Interviewer: The target is a SnoaL-like domain-containing protein from Nocardiaceae: MDEYASISQFISRAVYGMDHQRADIVLEAWAEDGHFTFNLDGAELRRAEGRETIVGRLSAGWAKPIGTSRHIVTNLWVEEVDDVSAVAVYYLTLASGRAQPPAIRATGCYRDRLVRHGETWRWQERTLELDGPL

The starting minibinder is: GPVFNFDLDDPDDRMLRDFIRFIAWSNGKSVEEVEREVNRIFEEHADDSFDDVIWLVFVTFVYR

Backbone model:
Amino acid sequence: MDEYASISQFISRAVYGMDHQRADIVLEAWAEDGHFTFNLDGAELRRAEGRETIVGRLSAGWAKPIGTSRHIVTNLWVEEVDDVSAVAVYYLTLASGRAQPPAIRATGCYRDRLVRHGETWRWQERTLELDGPL
Amino acid sequence: GPVFNFDLDDPDDRMLRDFIRFIAWSNGKSVEEVEREVNRIFEEHADDSFDDVIWLVFVTFVYR
Repeated sequence: MDEYASISQFISRAVYGMDHQRADIVLEAWAEDGHFTFNLDGAELRRAEGRETIVGRLSAGWAKPIGTSRHIVTNLWVEEVDDVSAVAVYYLTLASGRAQPPAIRATGCYRDRLVRHGETWRWQERTLELDGPL
Repeated sequence: GPVFNFDLDDPDDRMLRDFIRFIAWSNGKSVEEVEREVNRIFEEHADDSFDDVIWLVFVTFVYR
């Protein structure tokens, strides 16, 4: 599988894990010492450090029906790749199929630093830039 | 009236105000309604750190 395809497969499966509340998939997607930052309109809102902290915080909202969130990821391109790591940039459209009518809750841009793990990848760093109303 | 008494010299309070405005816009709710919902989360999690509660707000209203 070429680099683009393997990165796309990794990200797609990992966000499926979020939407289907699969802790096993989401835990395996993070490097042990990884970190996740989310920003709003260029300002850092919060940062979580360490796989267990990240997944604990992300999974805290999981007592909801499947379909409450759909992480729709598109426009992936690989900015950097070498023997140990990669940088991937892509859009998020965060939708809810349980809204009435179904709704887009947010848009944003991910910038991920990935590290190789066997024939797949793990998130070393993710930054989500959320788009605000201006 | 407003639920939060923000100290705008505190960067955490500025961030929370902006985040509440974002949630209100994203969800089609008034700022006051979102402030009440967020305040309820803080009250229910009074023993948790500010960071933990902000992450809970994020996953509750935005990143589910």

Designer: All structures and binding effects here are computed predictions, not experimental findings.

Interviewer: Is the L56F design a stronger or weaker binder than the starting template?

Designer: Neither, it is predicted to be about on par. Leucine and phenylalanine on helix 3 both rest against target A60, so the ring seems to add little. The template stays.

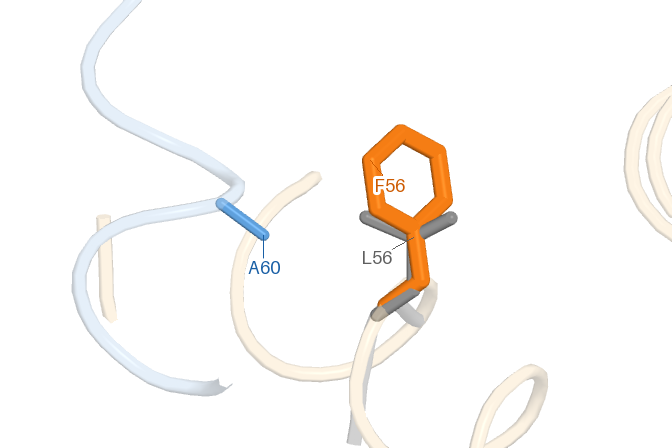
L56F is shown beside target A60, with the old side chain gray, the new one orange and the target blue. Here and below, any dashes link polar atoms that lie close in one sampled model; the text counts only contacts that most of the models share.

Interviewer: Could F50Q give the binder a tighter hold?

Designer: No, the modelled hold stays similar, and the template keeps F50. Glutamine gives up this helix 3 contact with target R46, which appears dispensable.

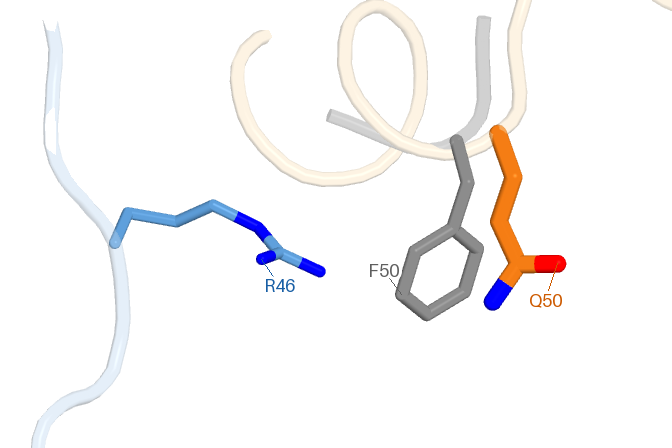
F50Q is shown with target R46.

Interviewer: Is binding worse or better with W55E?

Designer: Worse, by prediction. On helix 3, W55 touches target F36, F38, R46, R47, A48, R57 and L58. Glutamate probably cannot replace that broad surface, though the mutant has no reliable placement to inspect.

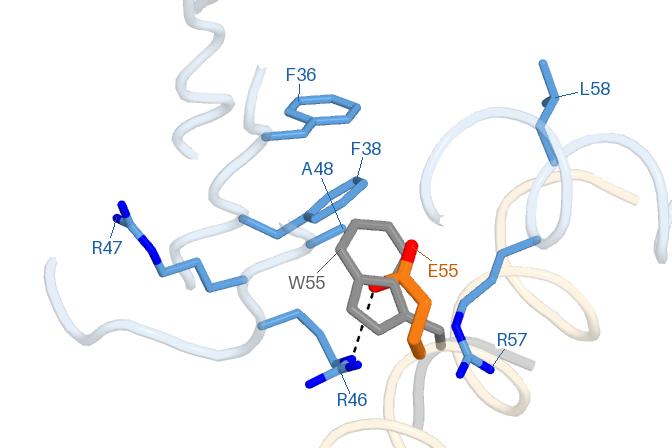
W55E is shown among target residues including F38, R46 and R57.

Interviewer: Consider F50Y+D51G+I54T+F58N. Does it raise, lower or preserve binding?

Designer: It lowers predicted binding sharply. In the template, these helix 3 residues cover target R46 and F38, with binder D51 forming a salt bridge to the arginine. Losing both charge and hydrophobic surface may explain it, but the new contacts are uncertain and no mutation is isolated.

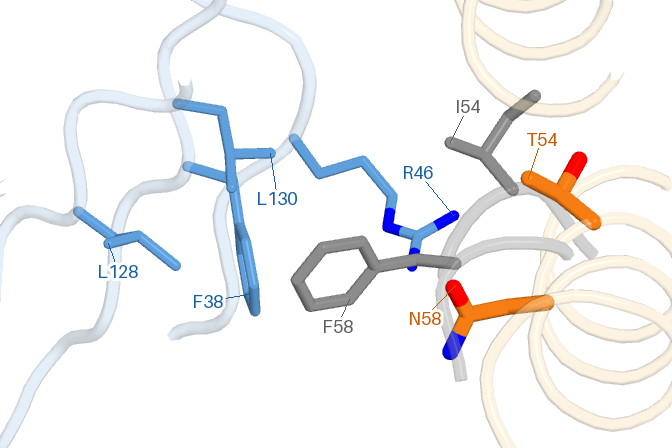
F58N and I54T are shown with target F38, R46, L128 and L130.

Interviewer: Does I54V make a stronger or weaker binder?

Designer: Neither, it is computed to be about level, so the template stands. Valine is smaller but still hydrophobic, and still reaches target R46.

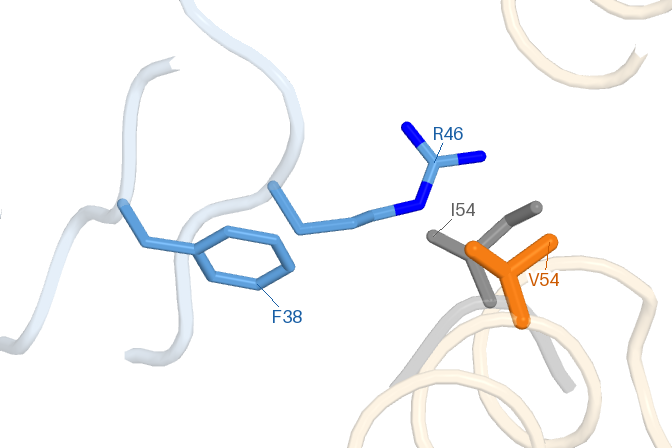
I54V is shown with target F38 and R46.

Interviewer: Could D52E+L56P tighten the hold?

Designer: No, a looser hold is expected. Template D52 pairs with target R57, and template L56 meets target A60. Proline may disrupt helix 3, but the mutations come together and the resulting arrangement is unclear.

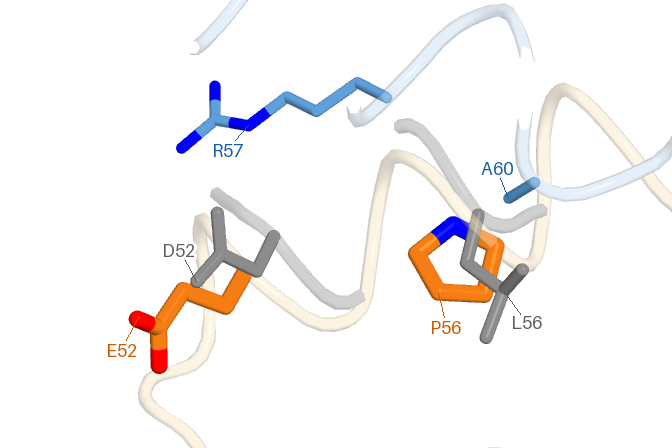
D52E+L56P is shown with target R57 and A60.

Interviewer: Is binding worse or better with F19L?

Designer: Far better in the prediction, and this becomes the template. On helix 1, leucine keeps the contact with target L45 but leaves target F38. Binder F58 now reaches target L45, R46 and L130, although other contacts go, including binder D12's salt bridge to target R46. The smaller side chain may let F58 settle more fully.

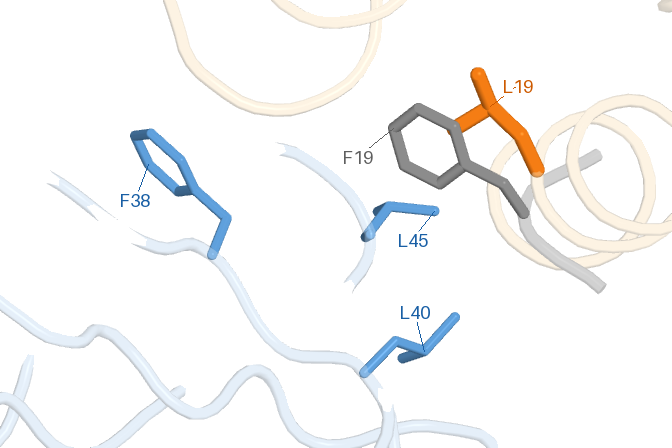
F19L is shown with target F38, L40 and L45.

Interviewer: Consider L19A. Does it raise, lower or preserve binding?

Designer: It greatly lowers modelled binding, so leucine stays. Alanine loses target L45, while binder F58 loses target L130 and binder Y63 loses target F36 and L92. This suggests position 19 needs intermediate bulk, with alanine too short to support the interface.

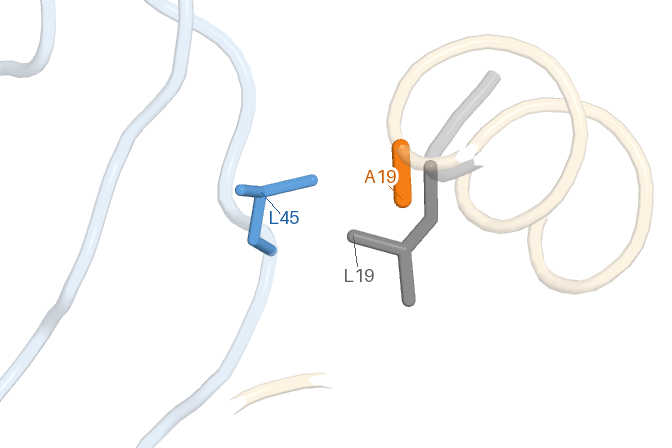
L19A is shown with target L45.

Interviewer: Is the F61H design stronger or weaker than the template?

Designer: Stronger, as predicted binding goes, and it is carried forward. Neither residue at this helix 3 position touches the target steadily, so the contacts do not explain the gain.

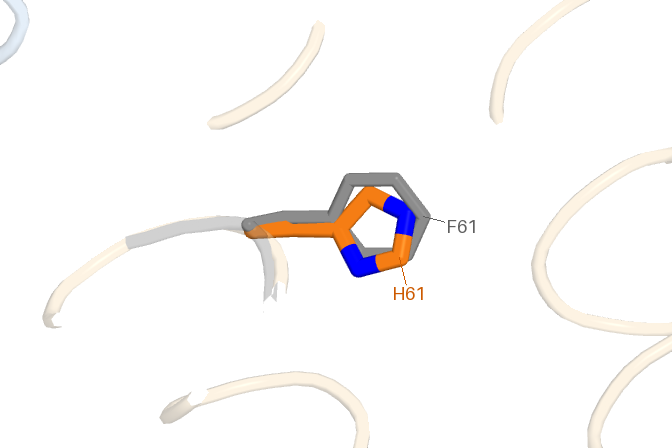
F61H is shown with no target residue near enough to draw.

Interviewer: Could M15K give a tighter hold?

Designer: No, the expected hold stays similar, and the template is unchanged. Lysine on helix 1 keeps methionine's contact with target L45 and adds a salt bridge to target E44. Binder D51 loses a backbone hydrogen bond with target R46, perhaps offsetting that.

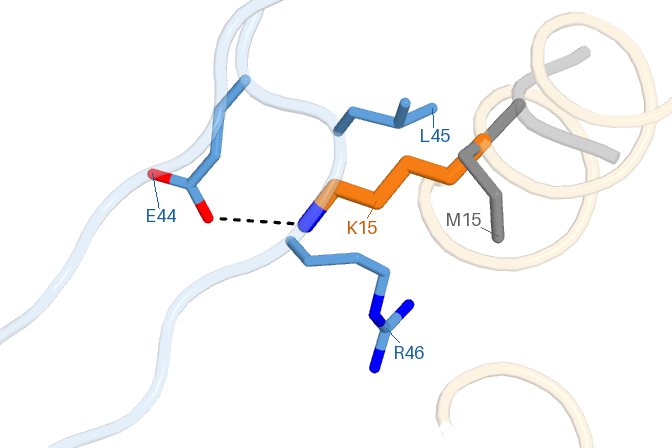
M15K is shown with target E44, L45 and R46.

Interviewer: Is binding worse or better with M15K+D18M+N27T+D48S?

Designer: Better by prediction, and all four enter the template. Binder K15 again pairs with target E44. Also on helix 1, D18 only grazes target L40, whereas methionine lies against target L40 and L45. N27T removes a hydrogen bond to target R105, and binder loop position 48 has no lasting contact either way. Binder Y63 gains a hydrogen bond to target H71. Since M15K alone changes little, covering the leucines with methionine is a plausible cause, but it is not isolated.

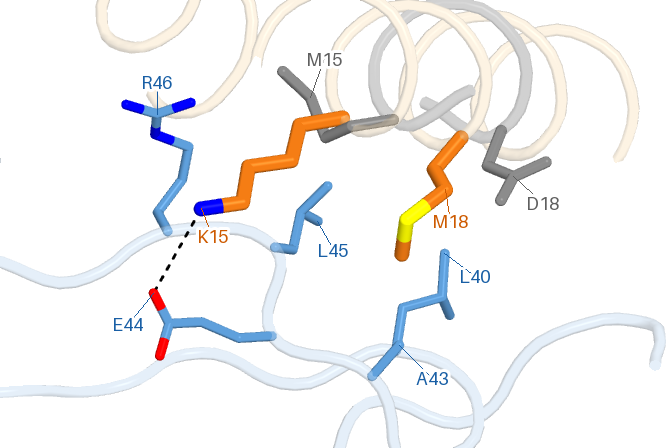
M15K and D18M are shown with target L40, A43, E44, L45 and R46.

Interviewer: Consider W55E on this template. Does it raise, lower or preserve binding?

Designer: It lowers computed binding severely. The tryptophan spans target F38, R46, R47, A48 and R57, and without it the binder cannot be placed with confidence. Despite those arginines, negative charge seems a poor substitute for the large ring.

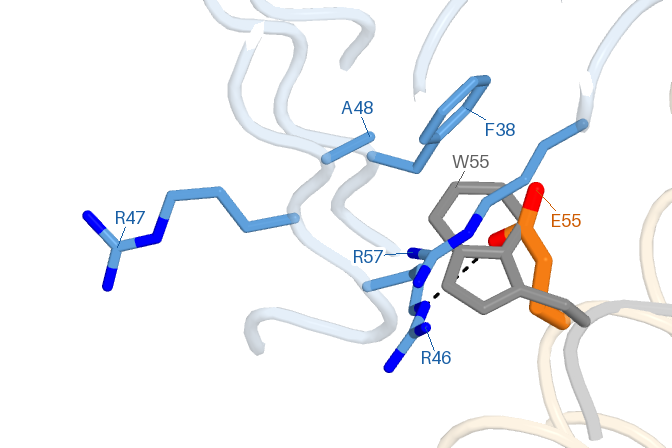
W55E is shown with target F38, R46, R47, A48 and R57.

Interviewer: Is D52A+F58M+Y63N+R64P a stronger or weaker binder?

Designer: Much weaker, the predictions say. D52A removes the salt bridge to target R57, and F58M loses target L45 and L130. In the binder's terminal loop, Y63 nestles among target F36, F38, L58, L92 and L128 and hydrogen bonds to target H71 and Y110. Asparagine makes only a backbone bond to H71. Binder P64 takes over some of these partners, abandoning arginine's contacts with target G61, A63 and S69. Any of these changes could contribute.

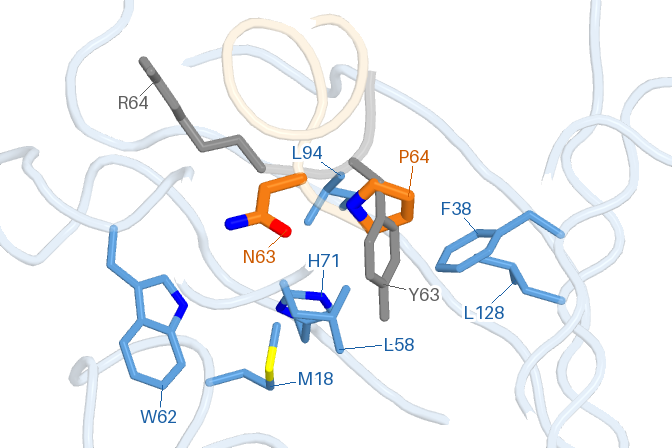
Y63N and R64P are shown among target residues including F38, L58, H71 and L128.

Interviewer: Could F58L tighten the hold?

Designer: No, the modelled hold is looser. Leucine retains target F38 and R46 but misses target L45 and L130, suggesting that the ring's breadth is needed to span this patch.

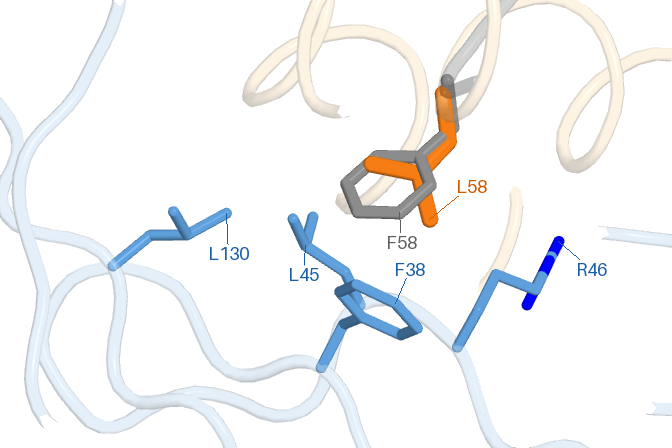
F58L is shown with target F38, L45, R46 and L130.

Interviewer: Is binding worse or better with F58V+R64T?

Designer: It is predicted to be far worse. Valine reaches only target F38. Threonine touches target L128 but forfeits arginine's hydrogen bonds with target G61 and S69, and binder Y63 loses its bond to target H71. Shrinking binder F58 probably hurts again, though its share is unknown.

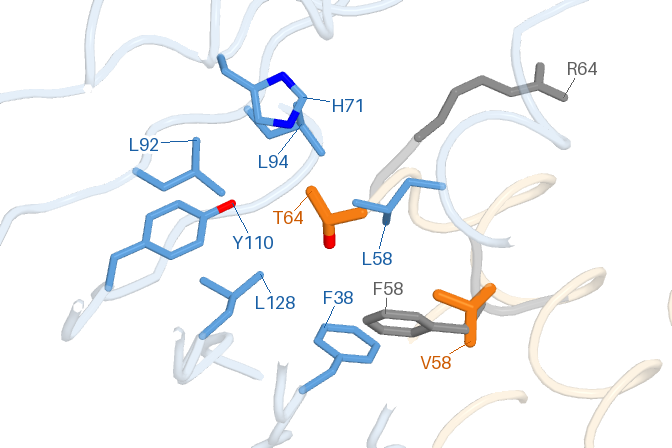
F58V+R64T is shown with the old binder overlaid on the new pose, near target F38, H71, Y110 and L128.

Interviewer: Consider L19M+F22L. Does it raise, lower or preserve binding?

Designer: It preserves expected binding, and the template stays. On helix 1, methionine only brushes target L45, while F22L keeps target L40 and loses target G132. These hydrophobic replacements seem tolerated, at least together.

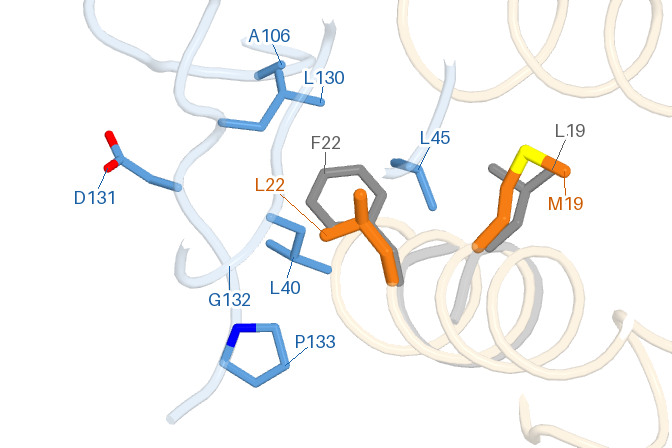
L19M+F22L is shown among target residues including L40, L45 and G132.

Interviewer: Is K15A+E43K stronger or weaker than the template?

Designer: Stronger by prediction, so both mutations are kept. Alanine still touches target L45 but gives up the salt bridge to target E44, while binder D12 regains its bridge to target R46. Position 43, on binder helix 2, has no stable target contact before or after. The restored bridge may help, but neither mutation can be credited alone.

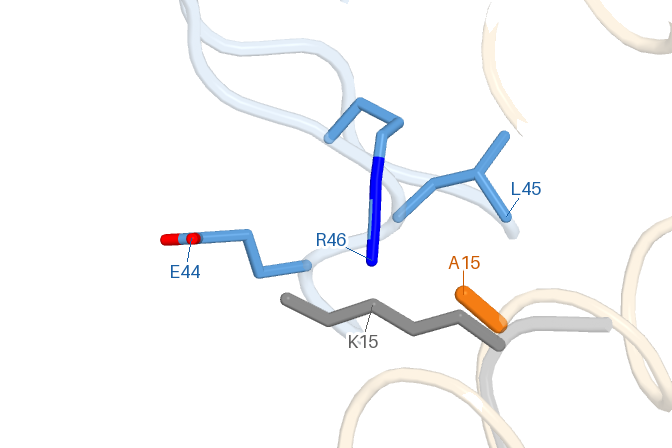
K15A is shown with target E44, L45 and R46.

Interviewer: Which design is best overall?

Designer: The one carrying M15A+D18M+F19L+N27T+E43K+D48S+F61H, predicted to bind far better than the start, with a confidently modelled interface: GPVFNFDLDDPDDRALRMLIRFIAWSTGKSVEEVEREVNRIFKEHADSSFDDVIWLVFVTHVYR

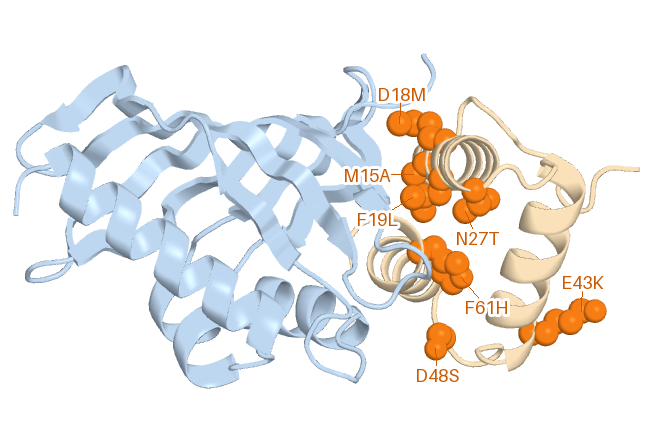
The final complex is shown with the target pale blue, the binder pale orange and side chains that differ from the start as orange spheres.

Interviewer: What does this target want from a binder?

Designer: The predictions favor large aromatics on helix 3: W55 across target F38, R46 and R57, and F58 across target F38, L45 and L130. On helix 1, they favor a medium hydrophobic side chain such as leucine at 19, against target L45. Binder M18 and F22 extend that cover over target L40.

The favored design also keeps Y63 bonded to target H71 and Y110, R64 bonded to target G61 and S69, and acidic D12, D51 and D52 facing the target's arginines, though none of these is varied alone. The predictions argue against glutamate at binder position 55, smaller residues at 58, alanine or phenylalanine at 19 and, less certainly, proline within helix 3.